User: What chemical problem does this site on the DUF427 domain-containing protein from Alcanivoracaceae pose for a minibinder?

Target sequence: MKAIWRGQVIAQSNQTIVLGGHHYFPRATVDERFLVKTSLSGQHRLAGPLYYFDLHSPDGGTLANGAWHAPEAPGELAILADHIAFEASVQVTS

Starting binder: GRDRFRYIFTEAEFERFERALGREVSYEETAIYRANGDRLFLVTFLTDDPDALDRRIEAVLAQ

Here is the predicted structure of the unmutated complex.
């Protein structure tokens, strides 16, 4: 799977995990240059607290809250703790 | 190669997936575990068209 944003591959993995219709990419496969920490948090019914990143492109484009992770995912969902998911406007394809 | 990805289904989602697509798709493994009192099904898929499979699953779960 590839995550494509503004014509750029920002993550690529054949080890993604789908939860709630979103592909979660191992964080090591994500291009961290695109990620900017935010103070926004949310809640997922199964995965617990979500913490958001803005996406920033080298070309100057931005997408507020374009990515998130669930570092406190409970129980067996802890497999997601080192994964990142992307907002729906980020294209995910093979 | 074929893409390998895993789906985490709720129990209700897994029942709907199995009813609609279970005999039409190949998967290697189903693990059952619990989170917050919910039963979850971790299904590993291997497919040569992961985009088509993902779309079919999402269409079933949206019904």
């Amino acid at each position: 799977m590839k995550a494509i944003w503004r014509g750029q591959v920002i993550a690529q993995s054949n080890q993604t995990i789908v939860l709630g219709g979103h592909h979660y990419f191992p964080r090591a496969t994500v291009d961290e240059r695109f990620l900017v920490k935010t103070s926004l948090s949310g809640q997922h019914r199964l995965a617990g607290p979500l913490y958001y990143f803005d996406l920033h492109s080298p070309d100057g484009g931005t997408l507020a809250n374009g990515a998130w992770h669930a570092p406190e995912a409970p129980g067996e969902l802890a497999i997601l703790a080192d994964h990142i998911a992307f907002e729906a406007s980020v294209q995910v394809t093979s | 190669g074929r893409d390998r990805f895993r789906y985490i289904f709720t129990e209700a989602e897994f029942e709907r997936f199995e009813r609609a697509l279970g005999r039409e798709v190949s998967y290697e493994e189903t693990a059952i575990y619990r989170a917050n009192g919910d039963r979850l099904f971790l299904v590993t898929f291997l497919t040569d068209d992961p985009d088509a499979l993902d779309r079919r699953i999402e269409a079933v779960l949206a019904q």

Reply: The site combines a strand edge, whose backbone groups need hydrogen-bond partners, with hydrophobic side chains flanked by polar ones. All structures and binding outcomes here are computed rather than measured.

Initially, the binder's first strand pairs with target T16 and V18, while binder I8 and L40 cover a patch formed by target I17, L19, L46 and L77. The binder's second helix meets target H23 and both ends of the target chain. Each step alters the template, meaning the best binder so far.

User: What does Y to L at position 7 do?

Reply: It is predicted to weaken binding greatly. Binder Y7, on the first strand, rests against target V18, and with leucine no reliable bound arrangement emerges. The broad ring may supply support that leucine cannot.

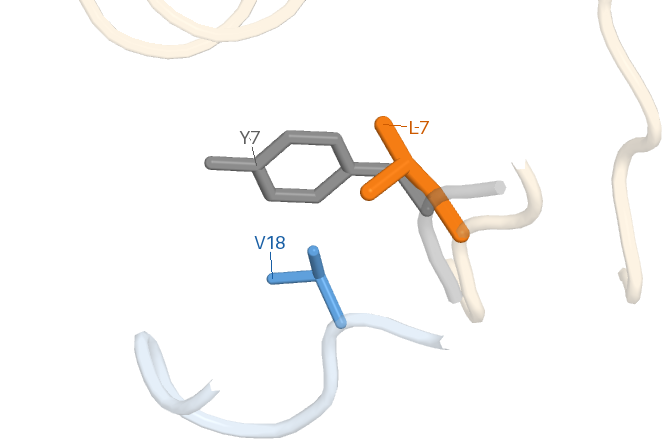
Y to L at position 7, with the old side chain gray, the new one orange and target V18 blue. These views use one predicted model apiece and draw its polar contacts as dashes; some don't hold up in repeat predictions, and the text doesn't count them.

User: What about F to I at position 5 with N to Q at position 36?

Reply: Together they are predicted to strengthen binding greatly, and both enter the template. Either residue at position 5 only grazes the target, as does either amide at loop position 36. Elsewhere, binder D3 gains contacts with target M1 and N14, and binder R4 pairs with the N14 backbone, although binder A35 leaves target L77. Strand-favoring isoleucine may extend the pairing, but neither substitution is tested alone.

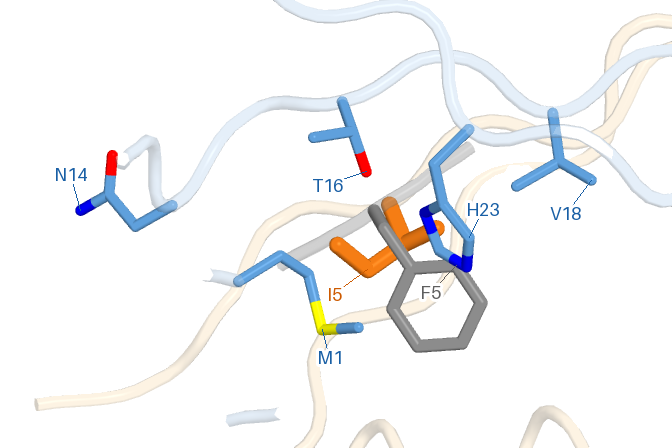
F to I at position 5, near target M1, N14, T16, V18 and H23.

User: And R to S at position 6?

Reply: This is predicted to be tolerated, leaving the template unchanged. Serine loses arginine's contact with target I17 but keeps the backbone hydrogen bonds to T16 and V18, which need no particular side chain.

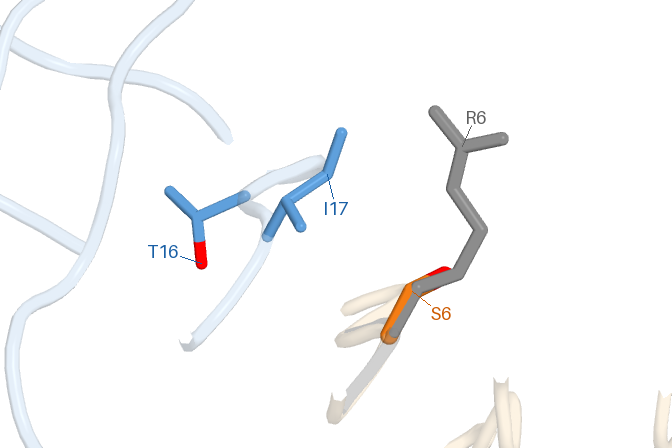
R to S at position 6, beside target T16 and I17.

User: How about R to Y at position 2 with D to E at position 51?

Reply: The pair is predicted to be harmless, but is not kept. Position 2 still only brushes target N14. In the second helix, E51 keeps a hydrogen bond to target T93 but engages S94 less. Binder D38 loses its salt bridge to target R45.

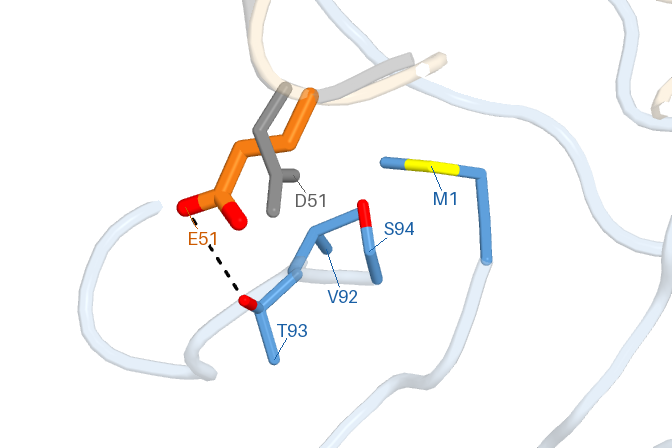
D to E at position 51, near target T93 and S94.

User: And D to L at position 51?

Reply: Expected affinity is about the same, so aspartate stays. Leucine gives up the hydrogen bonds to target T93 and S94, while binder Q36 gains one to the target R45 backbone. Bonds at this chain end may be worth little because water competes for them.

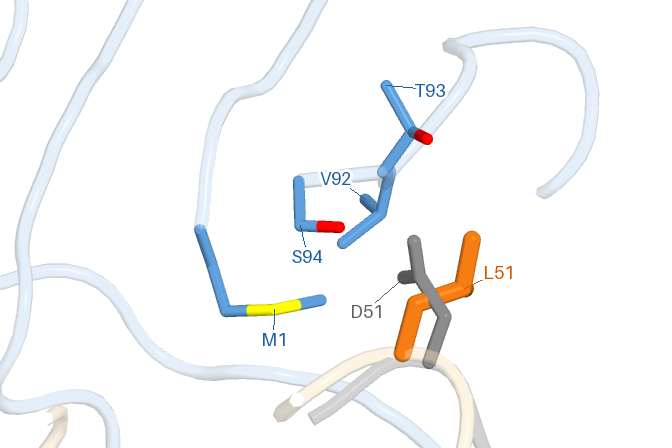
D to L at position 51, near target M1, V92, T93 and S94.

User: What follows from D to M at position 3 with D to H at position 51?

Reply: This step is computed to be strongly unfavorable. Binder M3 loses the hydrogen bond to the target M1 backbone, and binder H51 touches target T93 and S94 without hydrogen bonding. Binder R4 and L42 also lose their hold on target N14 and I79, respectively. The earlier tolerance at position 51 casts suspicion on position 3, though the effects are not separated.

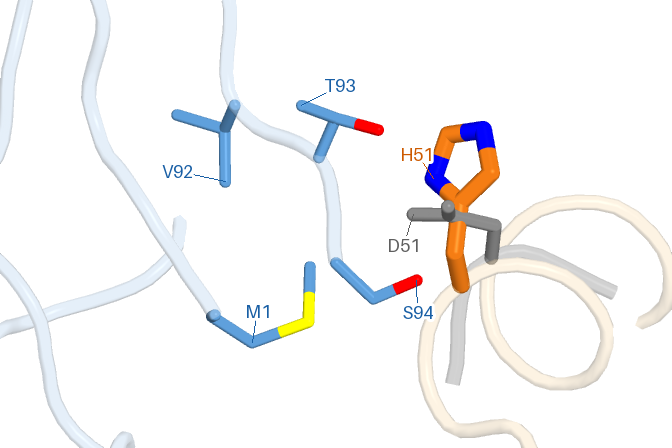
D to H at position 51, beside target T93 and S94.

User: What does D to H at position 3 do?

Reply: It is expected to enhance affinity, and joins the template. Histidine retains the hydrogen bond to the target M1 backbone, adds one to N14 and lies against both residues. Its ring probably suits this spot by combining polar atoms with a flat surface. The gain comes despite losing the salt bridge from binder D38 to target R45.

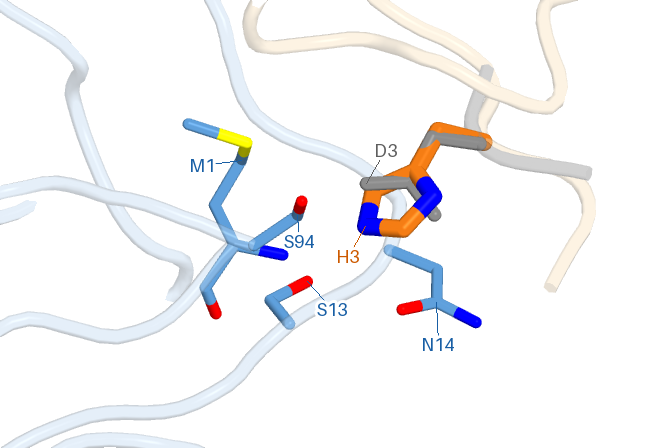
D to H at position 3, among target M1, S13, N14 and S94.

User: And I to P at position 5?

Reply: Proline is predicted to be very damaging. Isoleucine's light contacts along the target strand disappear, although the binder's D38 salt bridge returns. Proline lacks an amide hydrogen and restricts the backbone, so it probably distorts the pairing strand.

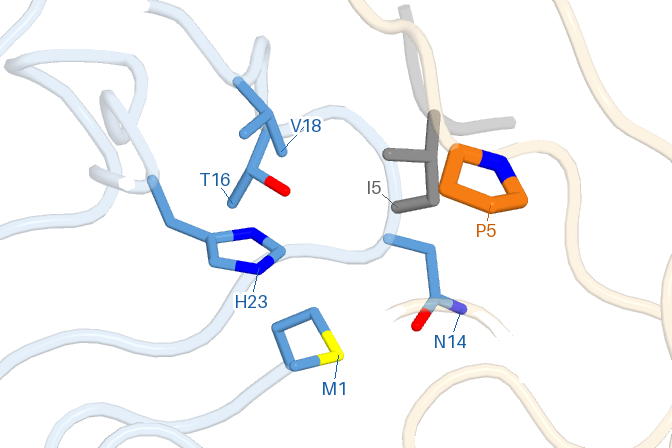
I to P at position 5, near target N14, T16, V18 and H23.

User: What about D to E at position 48?

Reply: Predicted binding is essentially unchanged, and the template stands. Neither acid makes a lasting contact with the target from this loop.

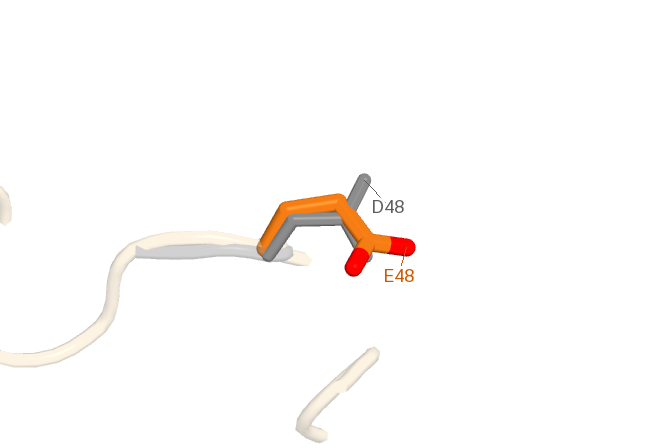
D to E at position 48, with no target residue close enough to draw.

User: How does P to F at position 50 fare?

Reply: It is expected to reduce affinity sharply. Proline, in the second helix, sits against target M1 and S94. Phenylalanine additionally reaches target H23 and T93, but binder H3 loses its hydrogen bonds to target M1 and N14. The bulky ring may crowd histidine out of position.

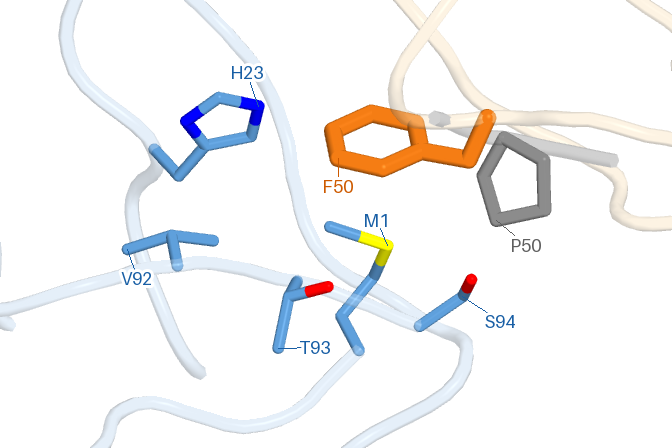
P to F at position 50, among target M1, H23, T93 and S94.

User: And H to Q at position 3?

Reply: This is predicted to be very harmful. Glutamine holds none of histidine's contacts with target M1 and N14, and backbone bonds from binder R4 to target N14 and binder R6 to target T16 vanish. New contacts elsewhere do not compensate. Hydrogen-bonding ability alone seems insufficient to secure this end of the strand.

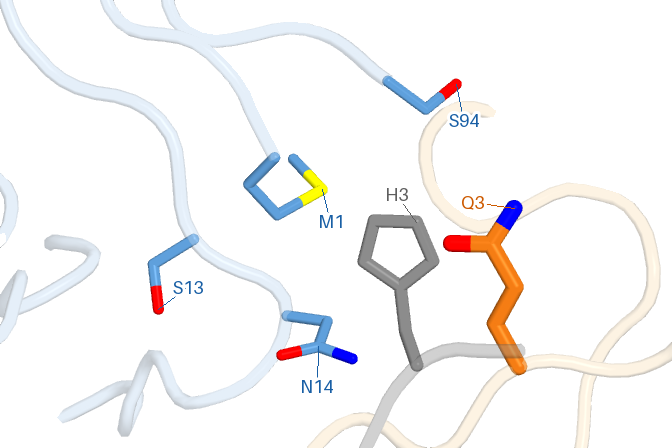
H to Q at position 3, near target M1 and N14.

User: What happens with I to Y at position 8?

Reply: Tyrosine is predicted to weaken binding. It keeps isoleucine's contacts with target I17, L19, L77 and L80 and adds a hydrogen bond to the E76 backbone, but binder L42 separates from target I79. The larger ring may wedge the neighboring surfaces apart.

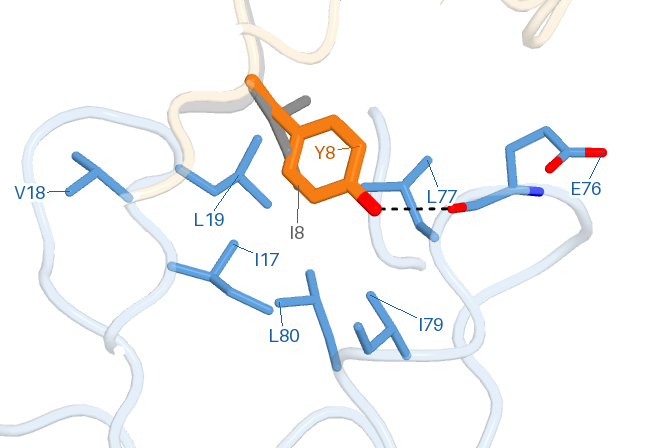
I to Y at position 8, among target I17, L19, E76, L77, I79 and L80.

User: And R to G at position 34?

Reply: Glycine is predicted to be advantageous and is carried forward. Arginine, on the second strand, touches target L46 but puts its positive charge near target R45. Glycine merely skims target P74 and L77, while the binder Y33 backbone gains hydrogen bonds to target E76 and binder A35 settles against target P74. Removing repulsion and bulk plausibly lets the strand approach more closely.

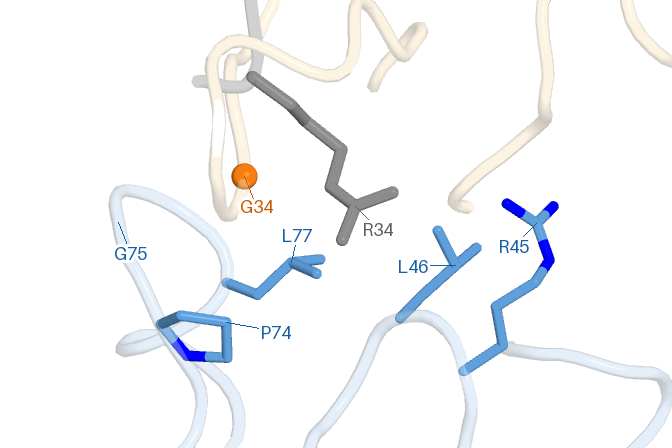
R to G at position 34, near target R45, L46, P74 and L77.

User: What about I to H at position 32?

Reply: The substitution is computed to be unfavorable. Both side chains lean on target E76, but with histidine the neighboring binder Y33 loses its backbone bonds to that residue. Branched isoleucine may hold the strand in a better shape.

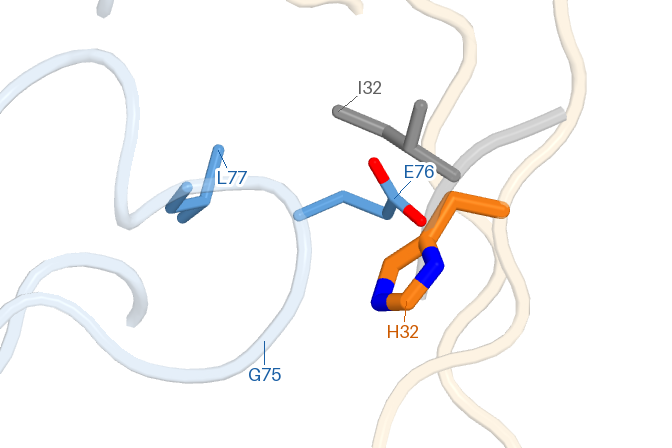
I to H at position 32, beside target G75, E76 and L77.

User: And A to V at position 31?

Reply: Valine is predicted to be tolerated, without displacing the template. Both residues make only glancing contact with target E76, so the added bulk apparently has little to act on.

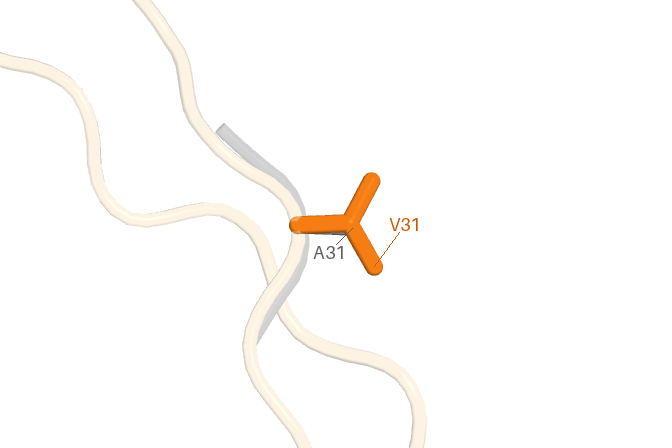
A to V at position 31, with no target residue near enough to draw.

User: What does Y to F at position 33 do?

Reply: It is computed to be neutral, and tyrosine stays. The hydrogen bonds to target E76 come from this residue's backbone and survive removal of the hydroxyl.

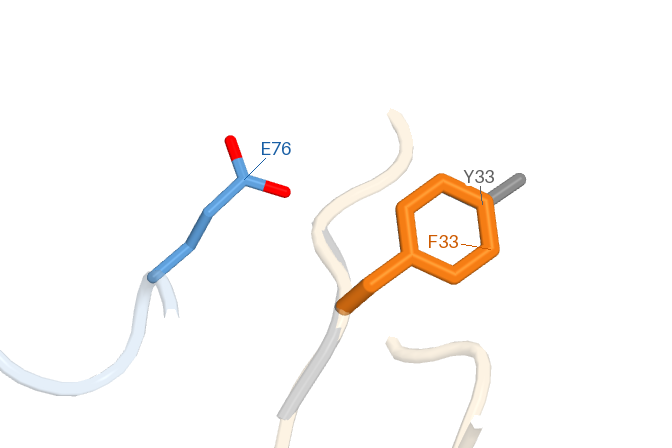
Y to F at position 33, beside target E76.

User: How about R to V at position 6?

Reply: Expected affinity hardly moves, so arginine remains. Valine keeps the pairing with target T16 and V18 but loses contact with I17. Binder R4 gains a backbone bond to target T16 and binder I32 reaches target L77, perhaps offsetting the loss of binder Y33's bonds to target E76. That loss alone may therefore not explain the result at position 32.

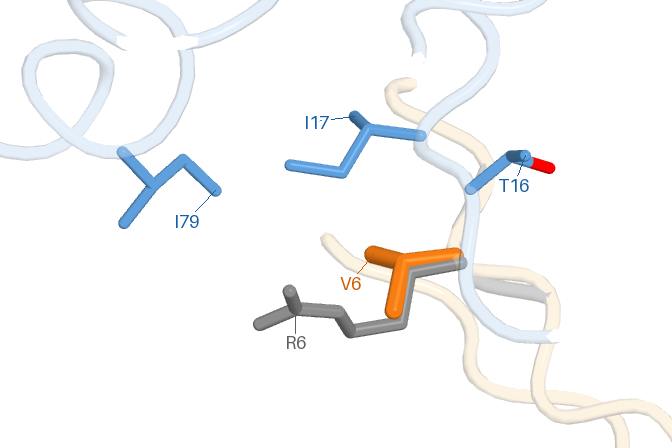
R to V at position 6, near target T16, I17 and I79.

User: And R to E at position 4?

Reply: The charge reversal is predicted to be harmless, though it is not adopted. Glutamate preserves the backbone bond to target N14 and adds one to T16, suggesting that the main chain matters more than charge here.

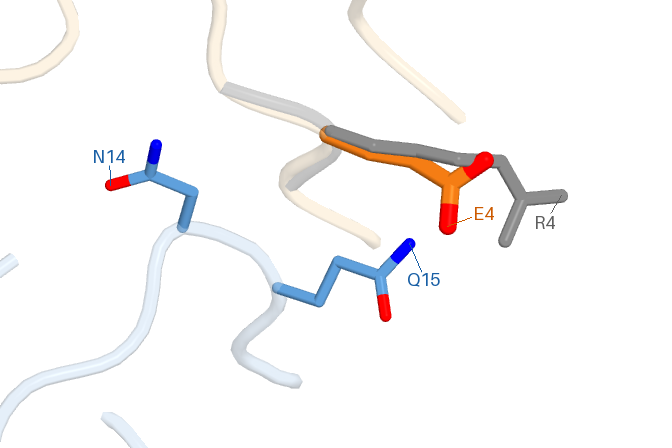
R to E at position 4, beside target N14 and Q15.

User: What about R to L at position 6?

Reply: Leucine is predicted to leave binding much as it is, and the template holds. It maintains the strand pairing and touches target Q15 as well as I17. Binder R4 gains contacts with target Q15 and T16, while binder R2 loses its bond to target N14.

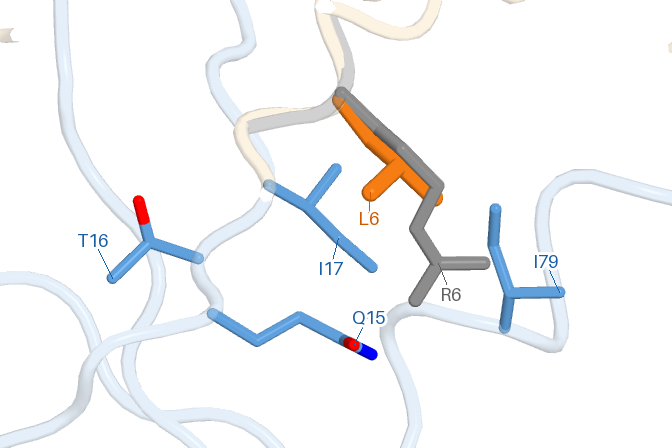
R to L at position 6, near target Q15, T16, I17 and I79.

User: Which design comes out best overall?

Reply: The best carries F to I at position 5, N to Q at position 36, D to H at position 3 and R to G at position 34. It is predicted to bind far more strongly than the starting binder, with a confidently modelled interface.

Final binder: GRHRIRYIFTEAEFERFERALGREVSYEETAIYGAQGDRLFLVTFLTDDPDALDRRIEAVLAQ

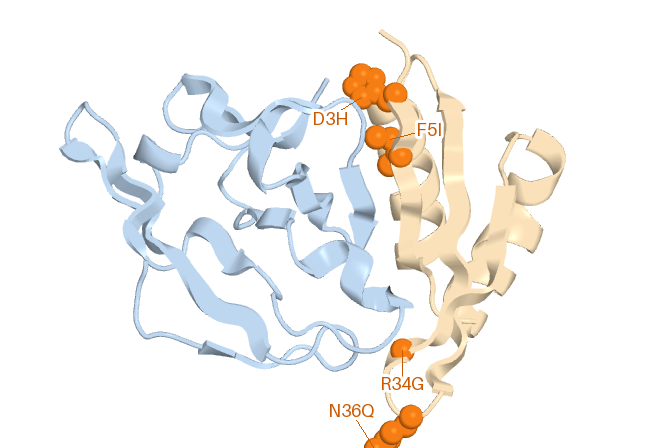
The final complex, with the target pale blue, the binder pale orange and side chains that differ from the start as orange spheres.

User: What does this target want from a binder?

Reply: The predictions favor a binder strand paired with target N14, T16 and V18. Binder positions 4 and 6 work mainly through their backbones and accept other side chains. Histidine is the best residue tried at position 3, isoleucine suits position 5, and tyrosine is preferred to leucine at position 7. The target's hydrophobic patch is covered by aliphatic binder residues I8, L40 and L42, although the leucines are untested.

On the binder's second strand, the predictions favor I32 and G34, with the backbone of position 33 meeting target E76. In its second helix, compact P50 is preferred, D51 can be replaced by glutamate or leucine, and untested D54 hydrogen bonds to target H23.

They disfavor proline within the pairing strand, large aromatics at binder positions 8 and 50, and probably positive charge near target R45. An added contact can leave a design worse off when neighboring ones are lost.